# A nanobody interface with an Arc1-like N-terminal domain

The starting design is a nanobody (VHH) that sits against a largely helical surface of its target, a nuclear-export cofactor Arc1-like N-terminal domain-containing protein from Pentatominae.

Target sequence: MGSIRLRETDEDIADLLSMQWMEYAHIYLINITPPYRSLILTELNEALSFQSYFGGNQITAADKAVFRALRHIMEQLTFQEKEKYLHLSRWCNTMQNELENSRMIQFSRSLLY

Starting nanobody sequence: QVKLEESGGGLVQAGRSLRLSCAASEHNPDIAAMGWFRQAPGKERESVAVIGLLSGITSYADSVKGRFTISRDNAKKTLYLQMNSLKPEDTAVYYCAAKYIGESEYGSWGQGTQVTVSS

This is the structural model for those sequences.
Amino acid sequence: MGSIRLRETDEDIADLLSMQWMEYAHIYLINITPPYRSLILTELNEALSFQSYFGGNQITAADKAVFRALRHIMEQLTFQEKEKYLHLSRWCNTMQNELENSRMIQFSRSLLY
Amino acid sequence: QVKLEESGGGLVQAGRSLRLSCAASEHNPDIAAMGWFRQAPGKERESVAVIGLLSGITSYADSVKGRFTISRDNAKKTLYLQMNSLKPEDTAVYYCAAKYIGESEYGSWGQGTQVTVSS
């Protein structure tokens, strides 16, 4: 029987979501290939439509893992492509500022405000 | 463009459950994500739940976390929303929608199905 386990705390739910995103980074982002790039970026952008971080309301190990795997791809995107991935772009800018205090990934002003 | 049709809405007592279905007219490999949205009278349409079609990873609005579950049956090309512990605040027209690869907005929308939760 494929049952859904009940969670006792919000912290247990957040931990499960973080593990889910760390697995995502490991499976899909380490060696992303051109045929899947747009699909993956679209999927990631939608995951951030409800929340500021992949781990929820704060930076977690999930966010760090996704950022490390994704930053080189985000560096290669045009400003037009970054506009298509609004939530992902805002998240990525936050991560580079918080983790690296850098602006290596360039974003348009409209995405930052 | 894929054609989407919702079903399963209706009048239900608070605390009860409903399951919405969304049938897609065809398999479309250009769809990256699908979601459920809702619009209550006089309010803006809001996202409820999203599922990524590559990974199956799901995301939920805070107002429905722990009560609603989005899922997909790939063989039947059907998206589901299981809505448990319904509240009067969940009363709305529910829409399913598909987001195509590389697009900033959802490109295909169903007609909507009414869910009314009585107290």
């Amino acid at each position: 029987m494929g049952s859904i386990r009940l969670r006792e705390t919000d912290e247990d739910i957040a931990d499960l979501l973080s593990m889910q995103w760390m697995e995502y980074a490991h499976i899909y982002l380490i060696n992303i290939t051109p045929p899947y790039r747009s699909l993956i970026l679209t999927e990631l952008n939608e995951a951030l439509s409800f929340q500021s971080y992949f781990g929820g309301n704060q930076i977690t190990a999930a966010d760090k893992a996704v950022f490390r795997a994704l930053r080189h791809i985000m560096e290669q995107l045009t400003f037009q492509e970054k506009e298509k991935y609004l939530h992902l772009s805002r998240w990525c800018n936050t991560m580079q500022n918080e983790l690296e205090n850098s602006r290596m990934i360039q974003f348009s002003r409209s995405l930052l405000y | 463009q894929v054609k989407l049709e919702e079903s399963g809405g209706g009048l239900v007592q608070a605390g009860r459950s409903l399951r919405l279905s969304c049938a897609a007219s065809e398999h479309n490999p250009d769809i990256a994500a699908m979601g459920w949205f809702r619009q209550a009278p006089g309010k803006e349409r809001e996202s409820v739940a999203v599922i990524g079609l590559l990974s199956g990873i799901t995301s939920y609005a805070d107002s429905v976390k722990g009560r609603f579950t989005i899922s997909r049956d790939n063989a039947k090309k059907t998206l589901y929303l299981q809505m448990n512990s319904l509240k009067p605040e969940d009363t709305a027209v529910y829409y399913c929608a598909a987001k195509y690869i590389g697009e900033s907005e959802y490109g295909s929308w169903g007609q909507g199905t009414q869910v009314t939760v009585s107290s």

Residues are numbered sequentially along each chain, not by an antibody scheme. All structures and outcomes here are computed predictions, not laboratory measurements.

In the binder's CDR2 loop, Leu54, Ser55 and Ile57 cover a patch that includes target Trp21, Tyr24, Tyr28 and Leu39. In CDR3, Lys99 and Tyr106 make polar contacts with target Glu46, while Ala32 and Ala33 of CDR1 rest against target Thr42 and Glu46, respectively. Binder Ser47, Val50, Ser59 and Ala61 gather around target Phe50. Each design is built on, and compared with, the running best, initially this starting design.

## CDR2 and the target's aromatic residues

Leu54Gln+Ser59Gln replaces a leucine lying against target Tyr28, Leu39 and Ile40 and a serine touching target Phe50. The pair is predicted to be damaging. No reliable binding pose emerges, so new contacts cannot be assigned. A polar amide may suit the leucine's hydrophobic patch poorly, although either edit could be responsible.

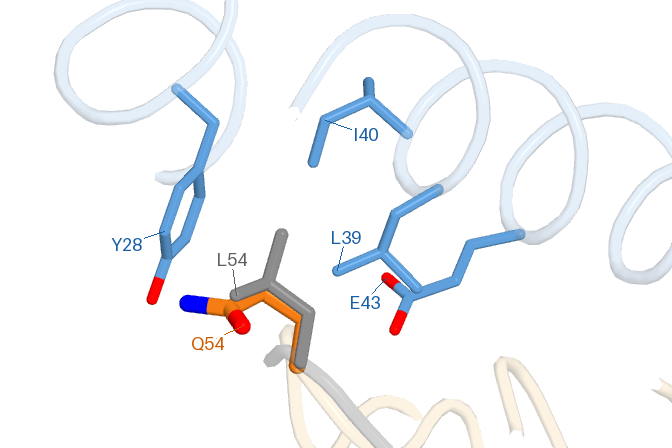
Leu54Gln, with the old side chain in gray, the new one in orange, and target Tyr28, Leu39, Ile40 and Glu43 in blue. In every panel, a dashed line is a polar contact in that particular model; the discussion ignores those that don't recur across predictions.

Ile31Thr+Val50Ser+Gly52Ile alters a valine that rests on target Phe50, together with an isoleucine and a glycine that only graze target Leu39 and Glu43, respectively. This design is a poorer predicted binder. Its placement is uncertain, and the contacts do not reveal which edit, or which combination, causes the decline.

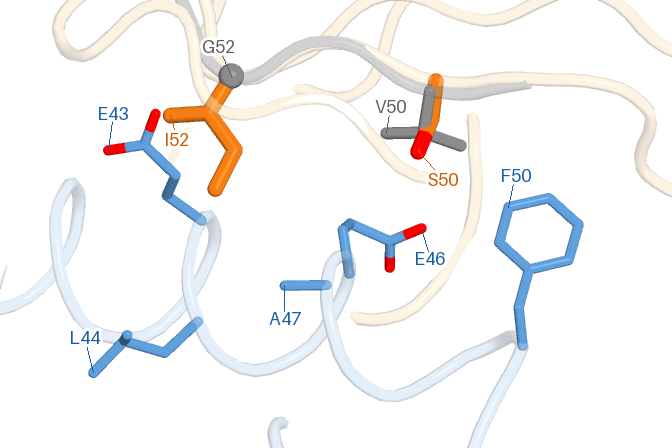
Val50Ser+Gly52Ile, superimposed on the earlier pose, near target Glu43, Glu46, Ala47 and Phe50.

In Val50Tyr+Ile57Thr, the valine on target Phe50 changes along with the isoleucine that meets target Gln20, Trp21 and Tyr24. The edits are predicted to be damaging, and the complex is poorly defined. Tyrosine may be too large for its site, or threonine may offer the aromatic rings too little nonpolar surface.

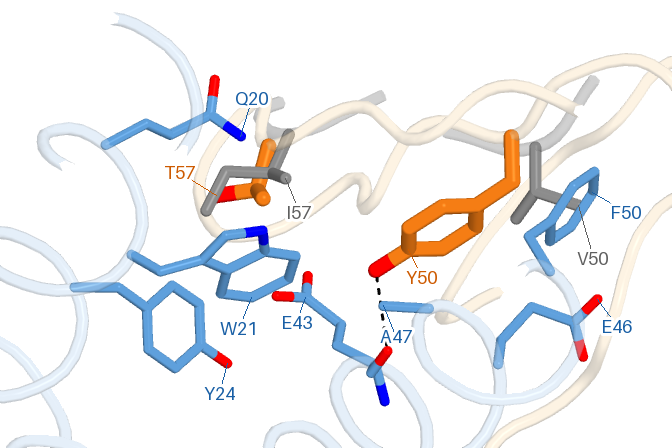
Val50Tyr+Ile57Thr with target residues including Gln20, Trp21, Tyr24 and Phe50.

The next design is Ser55Glu+Thr58Gln+Gly102Tyr. Binder Ser55 touches target Tyr24 and Tyr28 and hydrogen-bonds to target Glu43, Thr58 brushes target Gln20, and Gly102 shares a backbone hydrogen bond with target Thr42. The result is a poorer predicted binder with no dependable pose. Repulsion between the new glutamate and target Glu43 is plausible, as is crowding by the tyrosine.

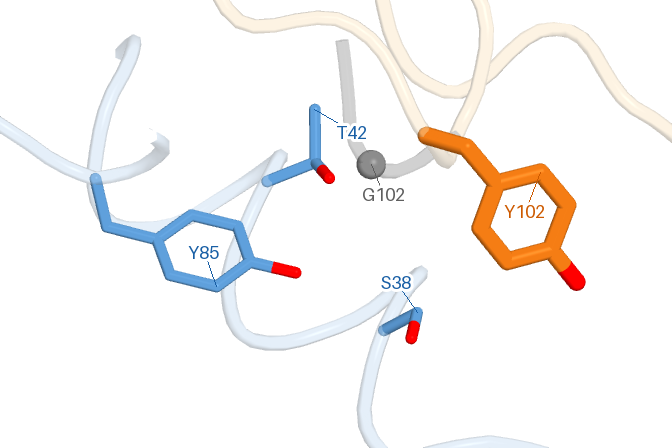
Gly102Tyr, overlaid on the earlier pose, beside target Ser38, Thr42 and Tyr85.

Gly56Glu+Ile57Leu changes a glycine in marginal contact with target Glu43 and the isoleucine on target Gln20, Trp21 and Tyr24. This combination is predicted to be damaging and leaves the docking unresolved. Leucine preserves hydrophobicity, so the cost may lie in its different branching, the added negative charge or the loss of glycine's flexibility.

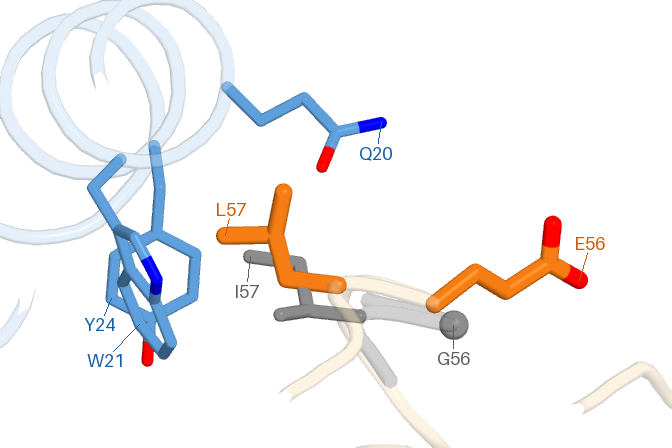
Gly56Glu+Ile57Leu next to target Gln20, Trp21 and Tyr24.

Two serines change in Ser55Gln+Ser59Asp: the first contacts target Tyr24, Tyr28 and Glu43, and the second target Phe50. The design is a poorer predicted binder and cannot be placed with confidence. Glutamine may not fit where serine does, and a carboxylate is probably an unfavorable neighbor for a phenyl ring.

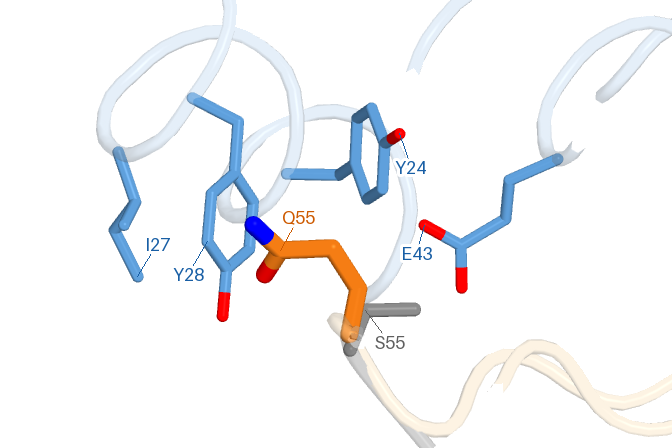
Ser55Gln, superimposed on the earlier pose, among target Tyr24, Ile27, Tyr28 and Glu43.

Asp30Glu+Gly52Ile+Leu53Lys involves an aspartate with no consistent target contact and two CDR2 residues that only skim target Glu43. It is predicted to be strongly advantageous and becomes the running best.

Binder Ile52 now lies against target Trp21, Tyr24 and Glu43, while Lys53 touches target Leu39 and shares a backbone hydrogen bond with target Glu43. Elsewhere, Leu54 gains packing against target Glu43, Gly102 adds a backbone hydrogen bond with target Lys84, and Ser55 loses its hydrogen bonds to target Glu43. The isoleucine plausibly fills space that glycine leaves empty. It cannot take sole credit, however: three edits arrive together, and Gly52Ile also occurs in a poorer predicted binder, alongside Ile31Thr+Val50Ser.

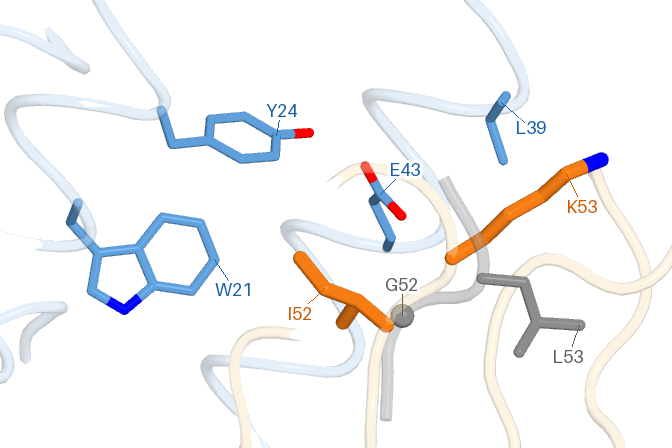
Gly52Ile+Leu53Lys with target Trp21, Tyr24, Leu39 and Glu43.

## CDR3 together with CDR2

On this background, Leu54Asn+Ile57Glu+Ser104Glu alters both loops. Binder Leu54 contacts target Tyr24, Tyr28, Leu39, Ile40 and Glu43, Ile57 meets target Gln20, Trp21 and Tyr24, and Ser104 touches target Lys84. The design is a far poorer predicted binder, without a trustworthy pose. Making two hydrophobic contact residues polar or charged is the likeliest explanation.

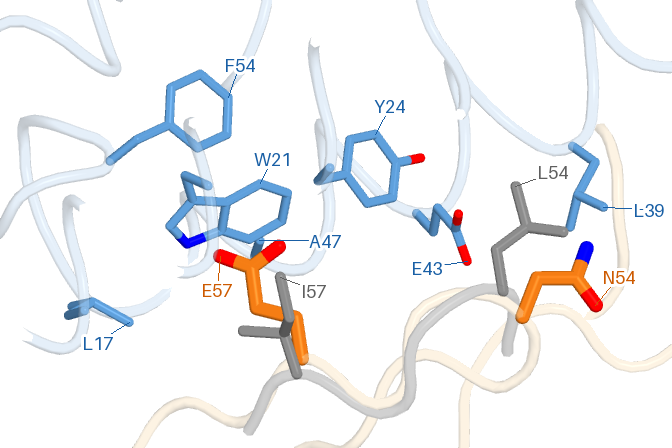
Leu54Asn+Ile57Glu, overlaid on the earlier pose, near target Trp21, Tyr24, Leu39 and Glu43.

Leu54Ile+Gly102Arg exchanges the same leucine for its isomer and replaces the glycine that shares backbone hydrogen bonds with target Thr42 and Lys84. The pair is predicted to be severely damaging, and no clear binding mode remains. Branching nearer the backbone may disturb packing at position 54, while arginine may bring unwelcome bulk and positive charge near target Lys84.

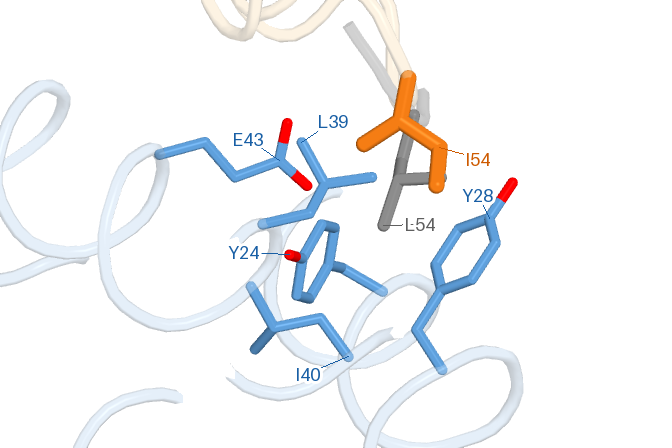
Leu54Ile, superimposed on the earlier pose, with target Tyr24, Tyr28, Leu39, Ile40 and Glu43.

In Thr58Gln+Tyr106Gly, the threonine makes only glancing contact with target Leu17, whereas the tyrosine leans on target Glu46 and hydrogen-bonds to it. A much poorer predicted binder results, with uncertain geometry. Glycine supplies neither ring nor hydroxyl, which probably matters more than the peripheral edit, although the two are not separated.

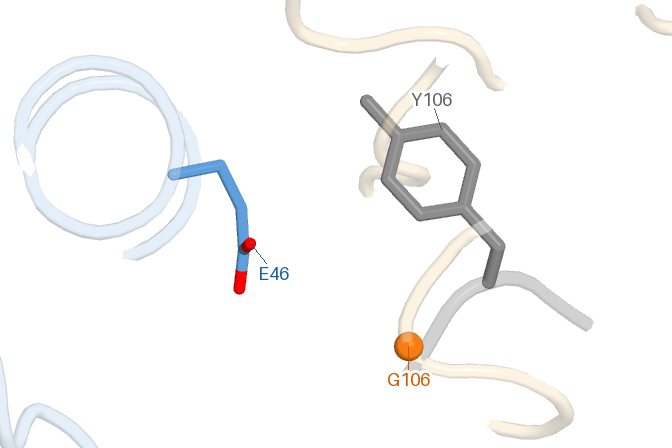
Tyr106Gly beside target Glu46.

Ile101Ala+Ser104Glu shortens the isoleucine on target Ser38 and Leu39 and replaces the serine on target Lys84 with an acidic residue. These edits are predicted to be advantageous, and both enter the running best.

Binder Ala101 keeps the contact with target Leu39 but not Ser38, and Glu104 rests against target Lys84. Binder Ala32 also reaches target Leu39, which Lys53 no longer touches, and Ile57 loses target Tyr24. A smaller residue at 101 may let the loops settle differently. Charge attraction at 104 is possible too, but no salt bridge appears, and the contacts do not clearly explain the gain.

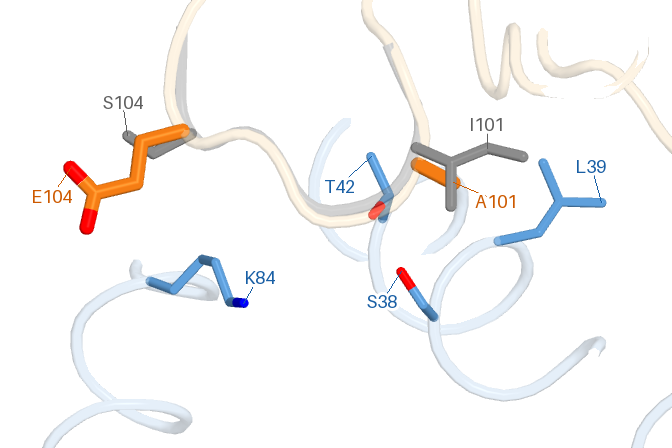
Ile101Ala+Ser104Glu with target Ser38, Leu39, Thr42 and Lys84.

Lys99Arg+Ala101Arg replaces the lysine that touches target Thr42 and forms a salt bridge with target Glu46, as well as the alanine on target Leu39. The change is predicted to be highly damaging, leaving the nanobody without a reliable position. Since position 99 stays positive, the size or shape of either arginine, or the extra charge at 101, may be at fault.

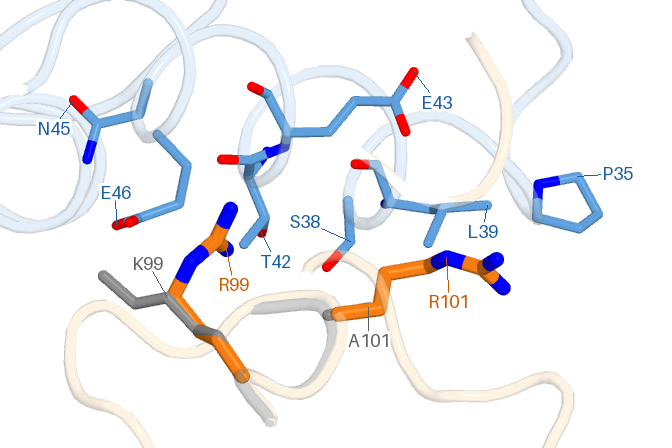
Lys99Arg+Ala101Arg, overlaid on the earlier pose, near target Ser38, Leu39, Thr42 and Glu46.

Ser55Gly+Lys99Ile changes the serine now resting on target Tyr24 and the lysine paired with target Glu46. This design is a far poorer predicted binder, and its contacts cannot be assigned. Isoleucine cannot form the salt bridge and may leave the target's carboxylate uncompensated, while glycine may loosen CDR2.

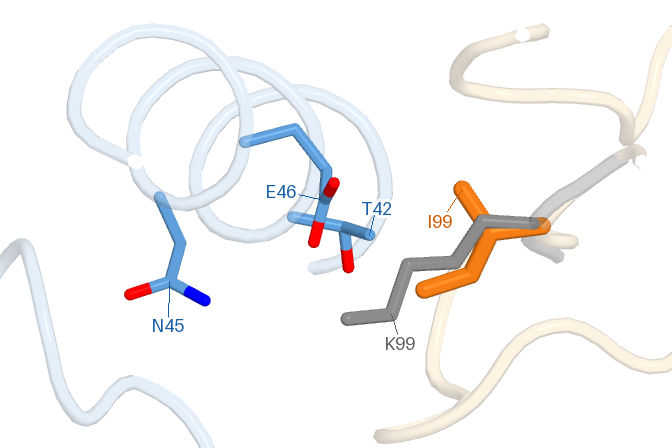
Lys99Ile, superimposed on the earlier pose, beside target Thr42, Asn45 and Glu46.

## CDR1 and other residues facing the target's Glu46 helix

Both residues replaced in Ala33Phe+Tyr106Asn contact target Glu46, the tyrosine also through a hydrogen bond. The edits are predicted to be strongly damaging, with no well-defined complex. A phenyl ring may overfill the alanine's site, and asparagine may be too short to stand in for tyrosine.

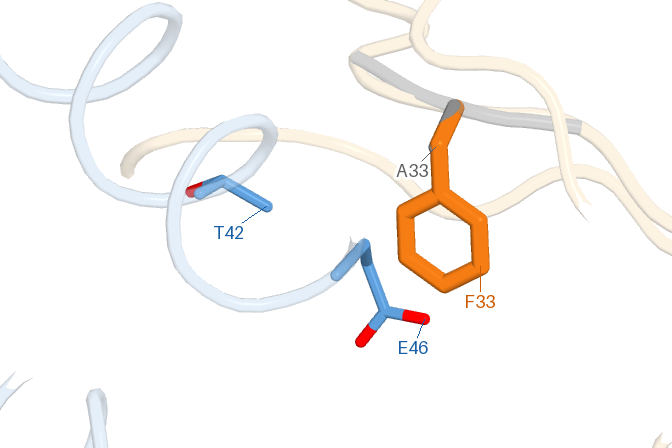
Ala33Phe, overlaid on the earlier pose, next to target Thr42 and Glu46.

Ala33Leu+Lys53Arg+Leu54Met spans CDR1 and CDR2. Binder Ala33 touches target Glu46, Lys53 shares a backbone hydrogen bond with target Glu43, and Leu54 lies against target Tyr28, Leu39, Ile40 and Glu43. The design is a much poorer predicted binder.

Here the modelled contacts can be read. Binder Leu33 touches target Thr42 as well as Glu46, positions 53 and 54 keep their backbone hydrogen bonds, and Ile57 regains target Tyr24, but Met54 lacks the contact with target Ile40. These modest differences do not explain so large a decline, although strain at 33 or a looser fit at 54 may contribute.

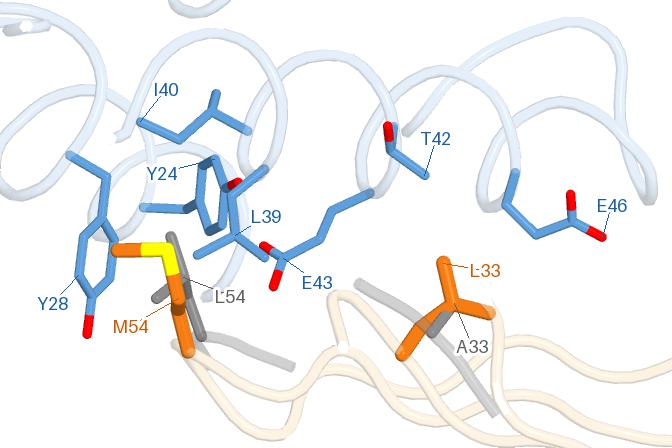
Ala33Leu+Leu54Met with target residues including Tyr28, Leu39, Ile40, Thr42 and Glu46.

Ala33Ile+Gly102Ser+Tyr106Arg replaces the alanine and tyrosine on target Glu46 and the glycine hydrogen-bonded to target Thr42 and Lys84. Together the edits are predicted to be severely damaging, and the orientation on the target is uncertain. Arginine could in principle pair with the glutamate, but added bulk at 33 or 102, or loss of the tyrosine ring, may outweigh any attraction.

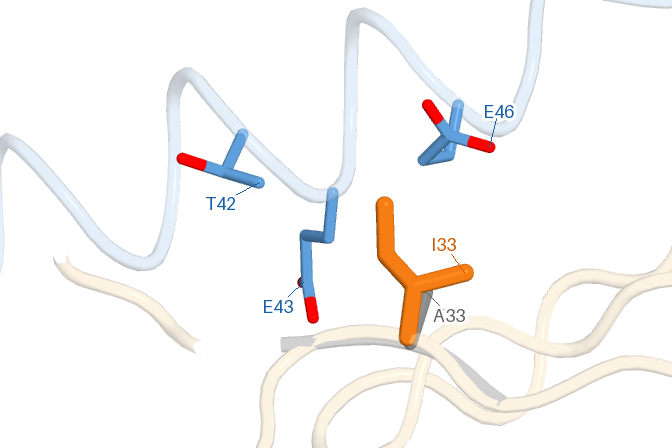
Ala33Ile, superimposed on the earlier pose, near target Thr42, Glu43 and Glu46.

In Ala32Tyr+Lys53His, the alanine sits against target Leu39 and Thr42, and the lysine shares a backbone hydrogen bond with target Glu43. The outcome is a far poorer predicted binder whose docking is unresolved. Tyrosine may hold CDR1 away from the helix, although an effect of the histidine cannot be excluded.

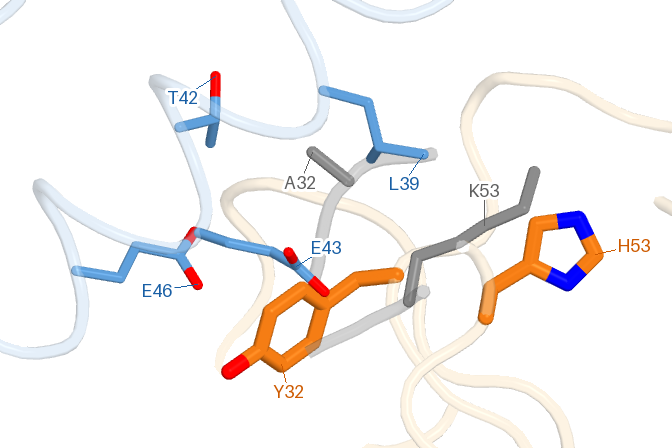
Ala32Tyr+Lys53His with target Leu39, Thr42, Glu43 and Glu46.

Ala33Pro+Ser55Arg changes two small residues that touch target Glu46 and Tyr24, respectively. It is predicted to be highly damaging and yields no dependable arrangement of the chains. Proline may distort the CDR1 backbone, and arginine may be difficult to accommodate beside the target's tyrosines.

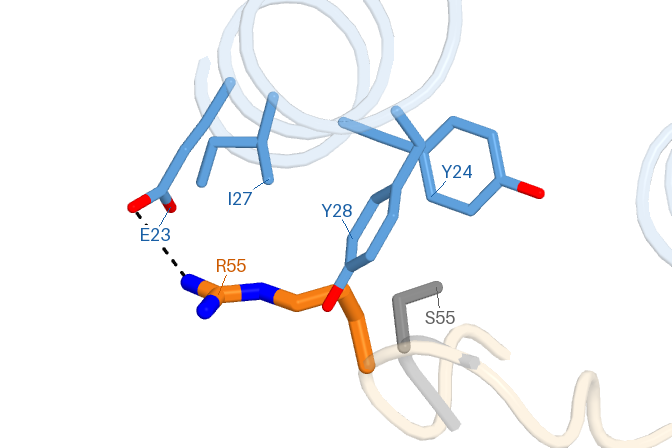
Ser55Arg among target Glu23, Tyr24, Ile27 and Tyr28.

Val50Ser+Glu104Ser replaces the valine on target Phe50 and returns the glutamate on target Lys84 to the original serine. The design is a better predicted binder and becomes the running best.

Binder Ser50 still touches target Phe50 and now also contacts and hydrogen-bonds to target Glu46, while Ser104 stays against target Lys84. Binder Lys53 and Ile57 regain target Leu39 and Tyr24, respectively. Binder Ala32 loses target Leu39, Ala61 loses target Phe50, and Lys99 gives up its packing against target Glu46 but keeps the salt bridge. The new hydrogen bond is a plausible source of the gain, though the reversion may contribute. Val50Ser also appears with Ile31Thr+Gly52Ile in a poorer predicted binder, which suggests that the accompanying residues matter.

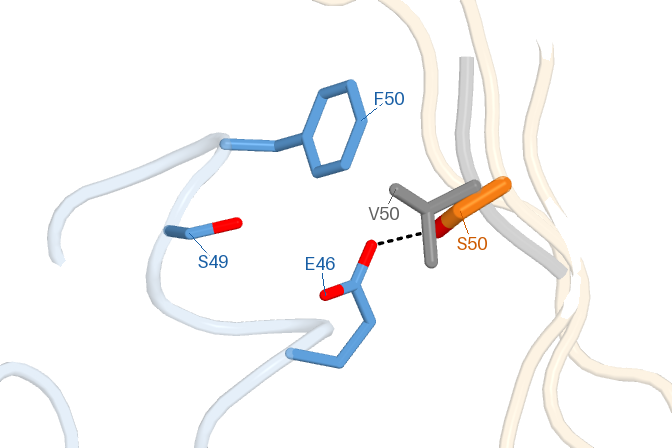
Val50Ser beside target Glu46, Ser49 and Phe50.

## The whole interface

This last design is the best overall and a far better predicted binder than the start, with a confidently modelled interface. It carries Asp30Glu+Val50Ser+Gly52Ile+Leu53Lys+Ile101Ala.

Final nanobody sequence: QVKLEESGGGLVQAGRSLRLSCAASEHNPEIAAMGWFRQAPGKERESVASIIKLSGITSYADSVKGRFTISRDNAKKTLYLQMNSLKPEDTAVYYCAAKYAGESEYGSWGQGTQVTVSS

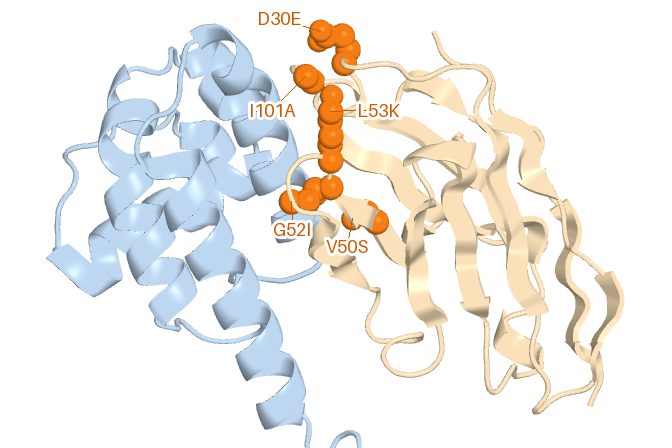
The final complex, with the target in pale blue, the binder in pale orange and side chains that differ from the start as orange spheres.

The predictions favor a CDR2 that lays aliphatic side chains, Ile52, Leu54 and Ile57, across target Trp21, Tyr24, Tyr28, Leu39 and Ile40, with backbone hydrogen bonds linking binder positions 53 and 54 to target Glu43. Around target Glu46 they favor polar partners: a salt bridge from binder Lys99 and hydrogen bonds from Ser50 and Tyr106. Small residues suit the other close approaches, with binder Ala32, Ala33, Ala101 and Gly102 along the helix bearing target Leu39, Thr42 and Glu46, Ser55 on target Tyr24, and Ser47 and Ser59 on target Phe50. Binder position 104 contacts target Lys84 as either serine or glutamate, and Glu30 has no evident role at the interface.

The predictions disfavor designs that enlarge binder positions 32, 33 or 102, make 54 or 57 polar, or replace Ser55, Lys99 or Tyr106. Even conservative exchanges at 54, 57 and 99 occur only in poorer predicted binders. Because every design combines edits, these preferences are inferences, but together they point to closely fitting hydrophobic residues on the aromatic patch, a lysine and hydroxyl groups around target Glu46, and little bulk in between.